Mutations in a nanobody designed against indole-3-glycerol-phosphate synthase

The target was indole-3-glycerol-phosphate synthase from Desulfurella, an enzyme of tryptophan biosynthesis. The sequence used may represent a single domain of the protein. The site considered here was formed mainly by helices and loops, and it presented both nonpolar and charged side chains.

Target sequence: MLPEEIKALKLKAIEDKKKSLPVHILEMGLNMLYKEPINLKEVFSQGFCEIIEIKNFNQARSYEIDKNTSALIINSDEVFLNGSLENISFAKESFNLPIIARDYFLEEYQVYLSRIYQADGIIIEPSLINNETLEKISLLSLAMGIEPIFNIRTQSDIERLNKFDFASTFIFEDTNLISNIDKPKLNLFYDTENKENLVKMGVRLFIRILI

Starting nanobody (VHH), 126 residues: QVQLVESGGGLVQPGGSLRLSCAASGFDSERLQYIGMGWFRQAPGQGLEAVAAIAAGGLLTYYADSVKGRFTISRDNSKNTLYLQMNSLRAEDTAVYYCAAKERGGIRRPSNYDYWGQGTLVTVSS

A model of the two together, with the target as the first chain:
Amino acid sequence: MLPEEIKALKLKAIEDKKKSLPVHILEMGLNMLYKEPINLKEVFSQGFCEIIEIKNFNQARSYEIDKNTSALIINSDEVFLNGSLENISFAKESFNLPIIARDYFLEEYQVYLSRIYQADGIIIEPSLINNETLEKISLLSLAMGIEPIFNIRTQSDIERLNKFDFASTFIFEDTNLISNIDKPKLNLFYDTENKENLVKMGVRLFIRILI
Amino acid sequence: QVQLVESGGGLVQPGGSLRLSCAASGFDSERLQYIGMGWFRQAPGQGLEAVAAIAAGGLLTYYADSVKGRFTISRDNSKNTLYLQMNSLRAEDTAVYYCAAKERGGIRRPSNYDYWGQGTLVTVSS
């Protein structure tokens, strides 16, 4: 599926969501929150961290999560990833861990939703949005105490993000791209057969997939 | 260089009202709407207490339980000014009030705030 097709379908779903859950209702929900997000940068600065990504989270299923797990990645997108925002809040209550929402973030409205459902971080796909939108979503996320985490797929993503001082936490799949970021950074990698080389390069944050 | 300057403190009788102002300067104008700002207070012999905070263009607010319904935080982005309207003042509201600002993190914890004003004294006394 082309990025523009993903964007078009997701934007339609967001507009439909706004009809049933308009911004002024979100404002009421934000003002009722008593817990602040967990500081993910502090958590990830403690040394080696294992992050578990649960691809198809099911609230009725029992998951065996290692006690050494630092955070969970849970899908909140209902359109493509078979997720929901309710899965974020359910996982937060069930595991008492930092929760990172994976979605297609296209506008600020979704950041408000992520805060209300108690995400501690959000995964942003830079290739789906322009620099203005990238900045708006990222600055709003930071203002709400939610860590913006950038999924780096290409050299072009790095070149765009190097222009912004808010971009400091990244997900990589390609080890050759890590050396091209000039800023202090927290680099998350999927657990691979190349793990020992990544550790030698200074990587301490690893994502393991749990279906 | 970021600067925060409080004003509006003073002596007031119990049940009275006071409005604190905090002029902010030195922030990037395009980021100003996302900057969190708050009021913190310290009574003699006490630790620093969060009173009220506002972020995300006004959409995220916090009030300490002891001030809910009596104090209102607000912000005028065109003037880069934070306000605290304090009504129904009590003796226990006596403290030095500090304005603070942050660019990231939650709005309630003093340790998330990187920029602080000098403070303004509020005395509630008959």
């Amino acid at each position: 599926m082309l990025p523009e097709e993903i964007k078009a379908l997701k934007l339609k779903a967001i507009e439909d969501k706004k009809k049933s859950l308009p911004v002024h209702i979100l404002e009421m929900g934000l003002n009722m929150l008593y817990k602040e997000p967990i500081n993910l940068k502090e958590v990830f600065s403690q040394g080696f961290c294992e992050i578990i990504e649960i691809k198809n989270f099911n609230q009725a299923r029992s998951y065996e999560i290692d006690k050494n797990t630092s955070a969970l990645i849970i899908n909140s997108d209902e359109v493509f990833l078979n997720g929901s925002l309710e899965n974020i809040s359910f996982a937060k209550e069930s595991f008492n861990l930092p929760i990172i929402a994976r979605d297609y973030f296209l506008e600020e409205y979704q950041v408000y939703l992520s805060r209300i459902y108690q995400a501690d971080g959000i995964i942003i796909e830079p290739s789906l949005i322009n620099n203005e939108t990238l900045e708006k979503i990222s600055l709003l996320s930071l203002a709400m105490g939610i860590e913006p985490i950038f999924n780096i797929r290409t050299q072009s993503d790095i070149e765009r993000l190097n222009k912004f001082d808010f971009a400091s936490t990244f997900i990589f799949e390609d080890t050759n791209l890590i050396s091209n970021i000039d800023k202090p950074k927290l680099n998350l990698f999927y657990d691979t057969e190349n793990k020992e080389n990544l550790v030698k390069m200074g990587v301490r944050l690893f994502i393991r997939i749990l279906i | 260089q970021v600067q925060l300057v409080e004003s509006g403190g003073g002596l007031v009788q119990p049940g009275g009202s006071l409005r604190l102002s905090c002029a902010a300067s030195g922030f990037d104008s395009e980021r100003l709407q996302y900057i969190g700002m708050g009021w913190f207070r310290q009574a003699p012999g006490q630790g620093l207490e969060a009173v009220a905070a506002i972020a995300a263009g006004g959409l995220l607010t916090y009030y300490a339980d002891s001030v809910k319904g009596r104090f209102t935080i607000s912000r005028d982005n065109s003037k880069n000014t934070l306000y605290l309207q304090m009504n129904s003042l009590r003796a226990e509201d006596t403290a030095v009030y500090y304005c603070a600002a942050k660019e990231r993190g939650g709005i309630r914890r003093p340790s998330n705030y990187d920029y602080w004003g000098q403070g303004t004294l509020v005395t509630v006394s008959s």

Residues were numbered sequentially along each chain, without an antibody numbering scheme. All structures were computed, and every statement about binding is a prediction drawn from a modelled interface, with nothing measured. Each trial was made from, and compared with, the best design up to that point, termed the parent sequence. The starting nanobody could not be placed on the target with confidence.

1. The binder was changed by E103G, in CDR3, and the predicted consequence was impaired binding. Neither the parent sequence nor the variant adopted a reliable position on the target, so no contacts could account for the difference. Glu103 was retained.

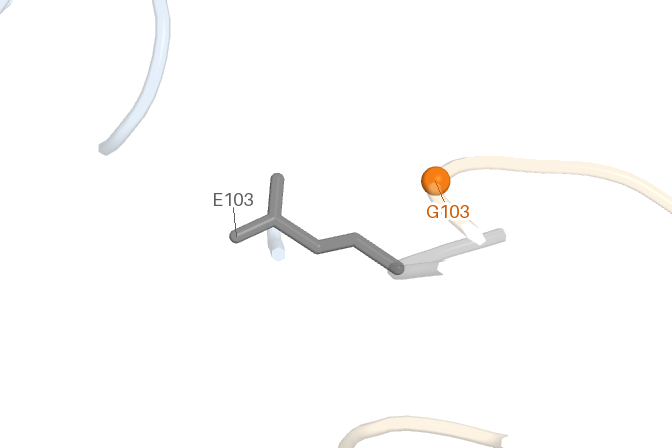
The E103G site, with the earlier binder overlaid on the new pose, the old side chain in gray and the new residue in orange; target residues, otherwise blue, are too distant to be drawn. Dashes in these pictures mark polar contacts in a single prediction; a bond that most other predictions lack is treated as absent in the text.

2. Carrying Y34D/G106T, in CDR1 and CDR3 respectively, the binder formed a modelled interaction weaker than that of the parent sequence. Its placement remained uncertain, which left the loss without a structural explanation, and the effects of the two mutations could not be separated. Neither was kept.

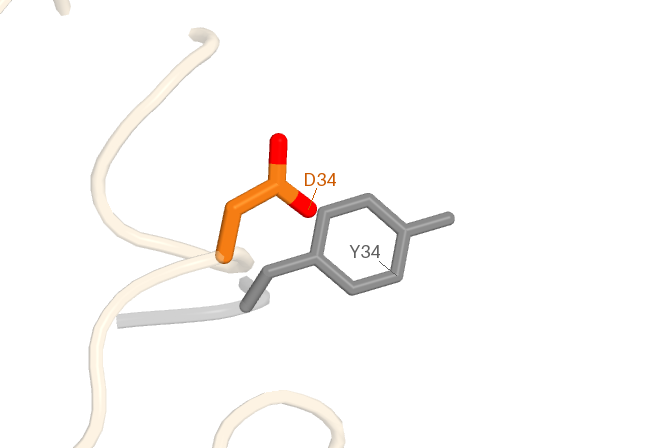
The Y34D site, with the earlier binder overlaid on the new pose and no target residue near enough to be drawn.

3. For T61I, in CDR2, predicted binding was higher. The nanobody now took up a defined position, in which Ile61 made only glancing contact with target Asn31. Isoleucine keeps the branched shape of threonine while replacing its hydroxyl with a larger nonpolar group, but so marginal a contact did not explain the gain. T61I was carried forward.

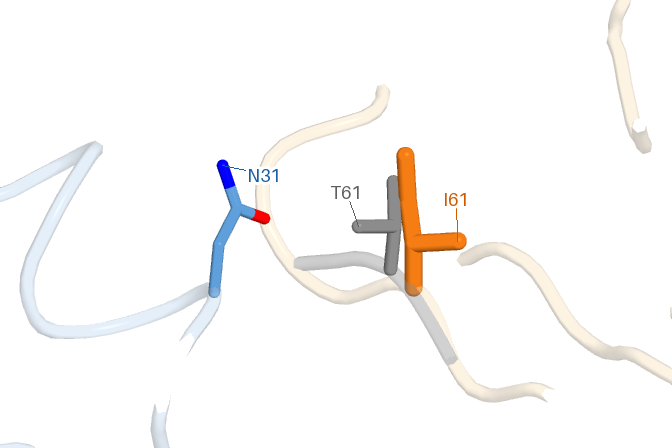
The T61I mutation beside target Asn31.

4. The mutations E30D/A55V were introduced together, and a large enhancement of predicted binding followed. In CDR1, Glu30 had lain near the similarly charged target Glu135, whereas the shorter Asp30 made no persistent contact. In CDR2, Ala55 had only grazed target Ala143, whereas Val55 packed against it. Relief of charge repulsion and better nonpolar packing were both plausible contributors, although neither was tested alone. Both mutations entered the parent sequence.

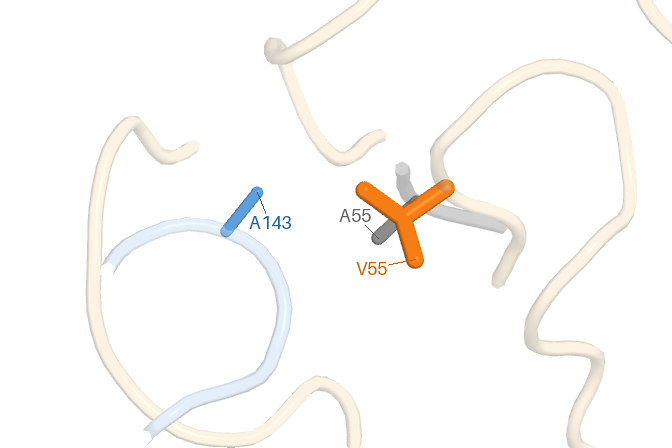
The A55V mutation beside target Ala143.

5. With V55T/R104N, the binder was predicted to interact far more weakly than the parent sequence. Val55 had rested against target Ala143, and Arg104 of CDR3 against target Leu142, close to the positive charge of target Lys41. The variant could no longer be positioned reliably. A hydroxyl introduced at a nonpolar contact, the loss of arginine's long side chain, or both may have been responsible. The pair was discarded.

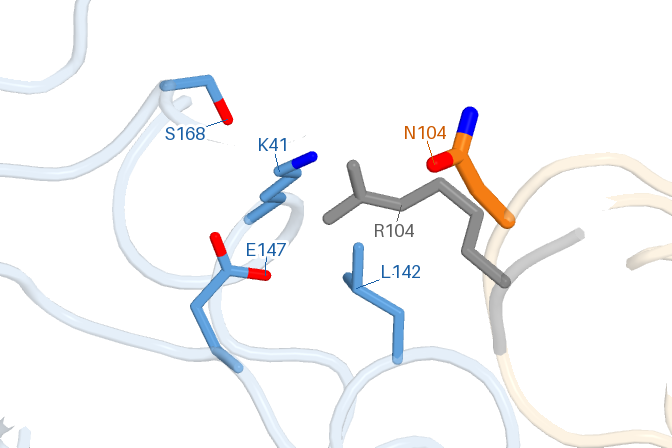
The R104N mutation with target Lys41, Leu142, Glu147 and Ser168.

6. For R104G, computed binding was lower. Glycine removed the like-charge pairing with target Lys41 but preserved little of the packing against target Leu142, and binder Gly105 lost its main-chain hydrogen bond to that leucine. New hydrogen bonds, from binder Lys102 to the backbone of target Leu142 and from binder Asn112 to target Asn39, apparently did not compensate. The arginine's packing thus seemed to outweigh any repulsion, and Arg104 was retained.

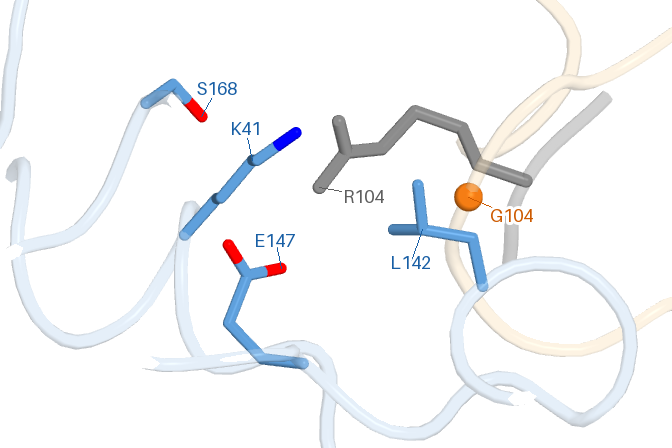
The R104G mutation with target Lys41, Leu142, Glu147 and Ser168.

7. The binder was altered by E103R, and the modelled result was enhanced binding. Both glutamate and arginine only brushed target Leu142 and Ala143, so direct contacts did not explain the improvement. Because glycine had been unfavorable here in trial 1, albeit in an earlier background, removing the negative charge was probably not sufficient, and a long or positively charged side chain may have mattered. E103R was carried forward.

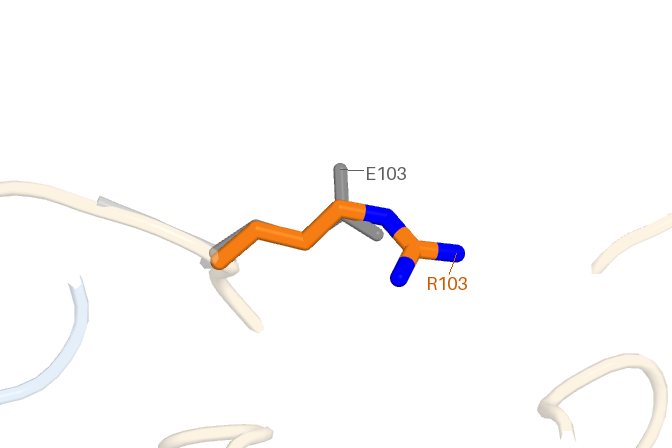
The E103R site, with no target residue near enough to be drawn.

8. Bearing G105I, in CDR3, the binder formed a predicted interaction far weaker than that of the parent sequence. The main chain of Gly105 had been hydrogen-bonded to that of target Leu142, but with isoleucine no dependable binding mode emerged. Glycine permits close approach and unusual backbone angles, either of which a bulky, branched residue could have prevented. Gly105 was kept.

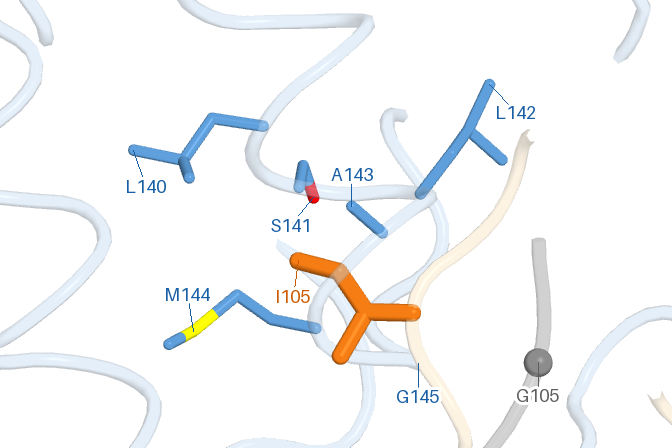
The G105I variant overlaid on the earlier pose, with target Leu140 through Gly145.

9. For K102L, also in CDR3, expected binding was much lower. Lys102 had donated a hydrogen bond to the backbone of target Ala143, and the leucine variant had no well-defined position on the target. A leucine side chain cannot make such a bond, which suggested that this position needed lysine's reach and polar tip. The mutation was rejected.

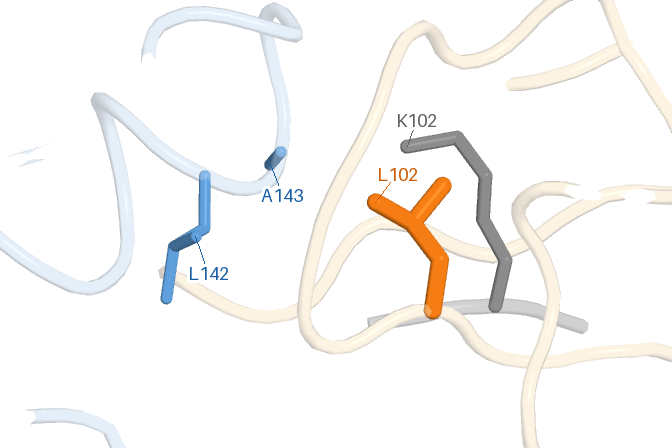
The K102L mutation with target Leu142 and Ala143.

10. The binder received Y34I/I107K, and severe impairment of binding was predicted. Binder Tyr34 had been hydrogen-bonded to target Glu108 and had lain against target Glu108, Lys136, Leu139 and Leu140, while the backbone of binder Ile107 had bonded to target Glu36. The variant's placement was too uncertain for new contacts to be assigned, and this trial alone could not apportion the loss. The parent sequence was unchanged.

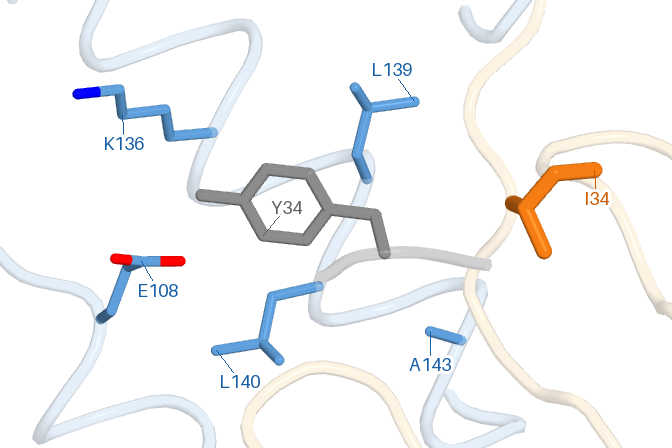
The Y34I mutation, overlaid on the earlier pose, with target Glu108, Lys136, Leu139, Leu140 and Ala143.

11. Carrying Y34I alone, the binder formed a much weaker modelled interaction than the parent sequence. Of the tyrosine's contacts, isoleucine preserved only the packing against target Leu139, and a new salt bridge between binder Arg108 and target Glu36 did not make up the difference. Together with the previous trial, this suggested that the broad aromatic ring covered the helical surface in a way a smaller aliphatic group could not. The tyrosine was retained.

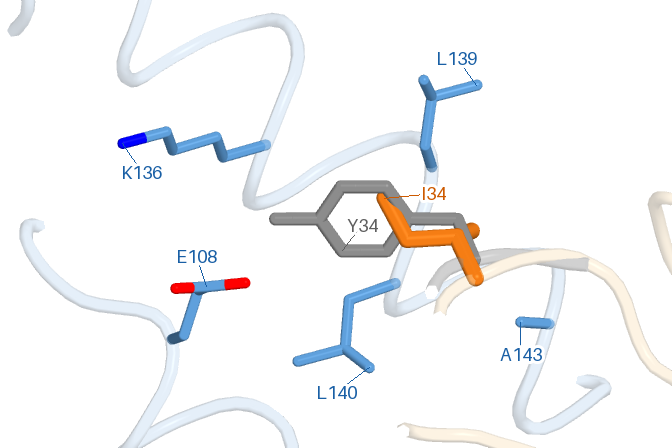
The Y34I mutation with target Glu108, Lys136, Leu139, Leu140 and Ala143.

12. For A56L, in CDR2, predicted binding was higher. Ala56 had contacted target Tyr112, whereas Leu56 reached a nonpolar patch formed by target Leu140, Ala143 and Met144, probably burying more hydrophobic surface. Other contacts shifted as well. Binder Tyr34 gained packing against target Ala143 but lost its hydrogen bond to target Glu108 and its contact with target Lys136. Binder Arg104 gained packing against target Lys41 and a hydrogen bond to target Ser168, while a backbone hydrogen bond from binder Ile61 to target Asn31 disappeared. A56L joined the parent sequence.

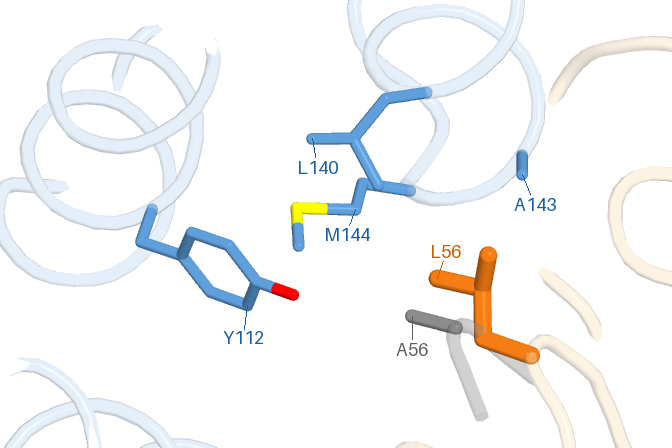
The A56L mutation with target Tyr112, Leu140, Ala143 and Met144.

13. The binder was changed by L56A/I61T, restoring two starting residues, and computed binding was impaired. Ala56 returned to target Tyr112, Thr61 formed a hydrogen bond with target Asn31, and binder Tyr34 regained target Glu108 and Lys136 at the expense of Ala143. Hydrogen bonds from binder Arg104 to target Ser168 and from binder Asn112 to target Asn39 were lost. The result agreed with trials 3 and 12, although the share of each reversion was unresolved. Leu56 and Ile61 stayed.

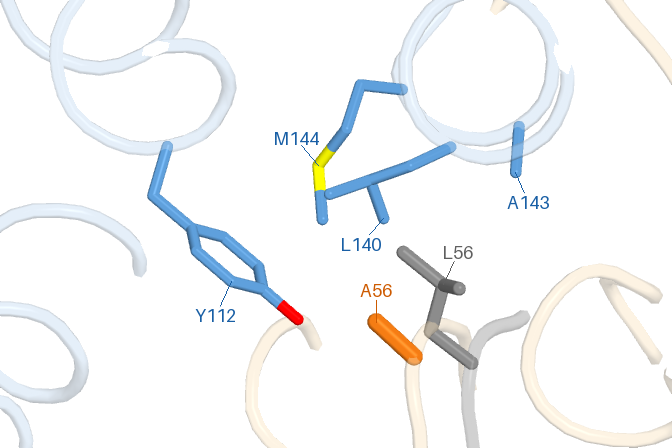
The L56A mutation with target Tyr112, Leu140, Ala143 and Met144.

14. With G106W/I107V, in CDR3, the predicted interaction was far weaker than that of the parent sequence. Gly106 had lightly touched target Glu36 and Gly145, and Trp106 instead lay against target Glu36 and Arg115. Val107 only skimmed target Glu36, without the backbone hydrogen bond made by Ile107. Binder Val55 and Leu60 lost their packing against target Ala143 and Met144, respectively, and binder Arg104 its bond to target Ser168. Backbone hydrogen bonds gained from binder Leu59 to target Asn31 and from binder Gly105 to target Leu142 did not offset this. The bulky indole may have displaced the binder, but neither mutation was isolated, and both were discarded.

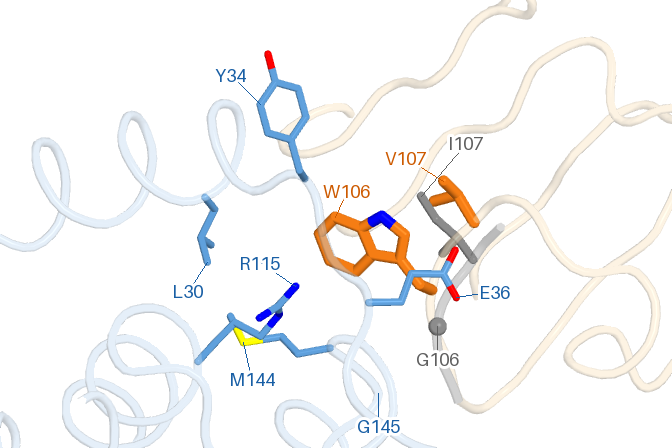
The G106W/I107V mutations with target Leu30, Tyr34, Glu36, Arg115, Met144 and Gly145.

15. For R103L, predicted binding was essentially steady. Arg103 had made marginal contact with target Leu142, and Leu103 was similarly peripheral to target Leu142 and Ala143. A positive charge therefore appeared unnecessary here, and the substitutions at this position were consistent with a preference for a sizeable, non-acidic side chain. Arg103 was retained.

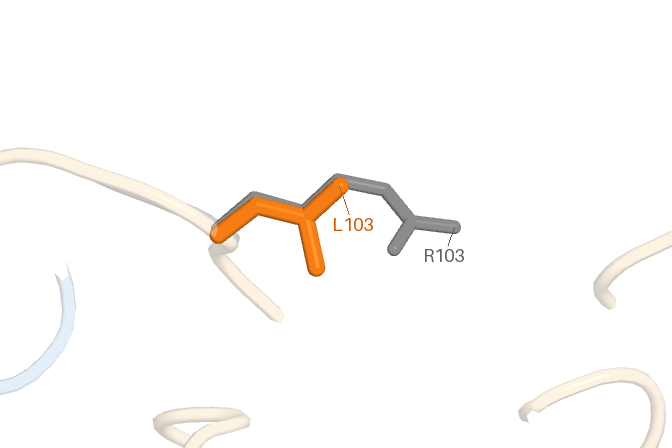
The R103L site, with no target residue near enough to be drawn.

The best design overall was that of trial 12, which carried E30D/A55V/A56L/T61I/E103R. It had a confidently modelled interface and was predicted to bind far better than the starting nanobody.

Final sequence: QVQLVESGGGLVQPGGSLRLSCAASGFDSDRLQYIGMGWFRQAPGQGLEAVAAIVLGGLLIYYADSVKGRFTISRDNSKNTLYLQMNSLRAEDTAVYYCAAKRRGGIRRPSNYDYWGQGTLVTVSS

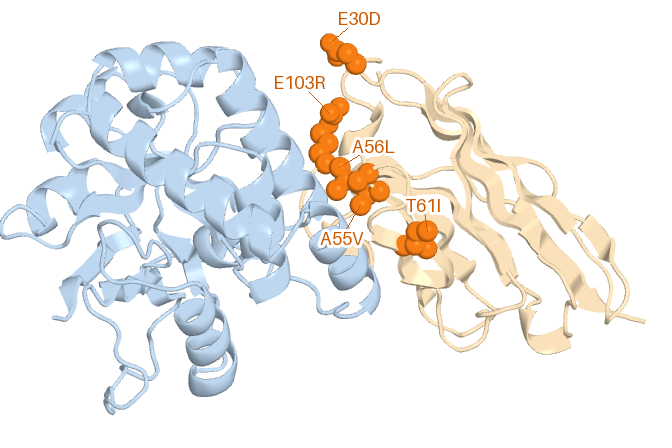
The whole final complex, with the target in pale blue, the binder in pale orange and the side chains that differ from the start as orange spheres.

Taken together, the predictions favored a binder that covered the target's nonpolar helical surface from Leu139 to Met144. This called for an aromatic residue at binder position 34 and aliphatic residues in CDR2, notably Leu56, alongside Val55 and Leu60. In CDR3, they favored long, polar-tipped side chains: Lys102 reached the backbone of target Ala143, and Arg104 lay along target Leu142 while forming a salt bridge with target Glu147 and a hydrogen bond with target Ser168. The backbone of binder Ile107 and Arg108 engaged target Glu36. Further salt bridges joined binder Arg31 to target Glu135 and binder Arg109 to target Glu42, although neither was tested by mutation. Isoleucine at binder position 61 and arginine or leucine at 103 were preferred for reasons the contacts did not reveal.

The predictions disfavored shrinking binder Tyr34 or Arg104, removing the polar tip of Lys102, and adding bulk at Gly105. Larger residues at binder position 106, a polar residue at 55 and glutamate at 30 were also suspect, but were examined only in combination with other mutations. New hydrogen bonds or salt bridges elsewhere did not rescue predicted binding when packing against the nonpolar surface was lost.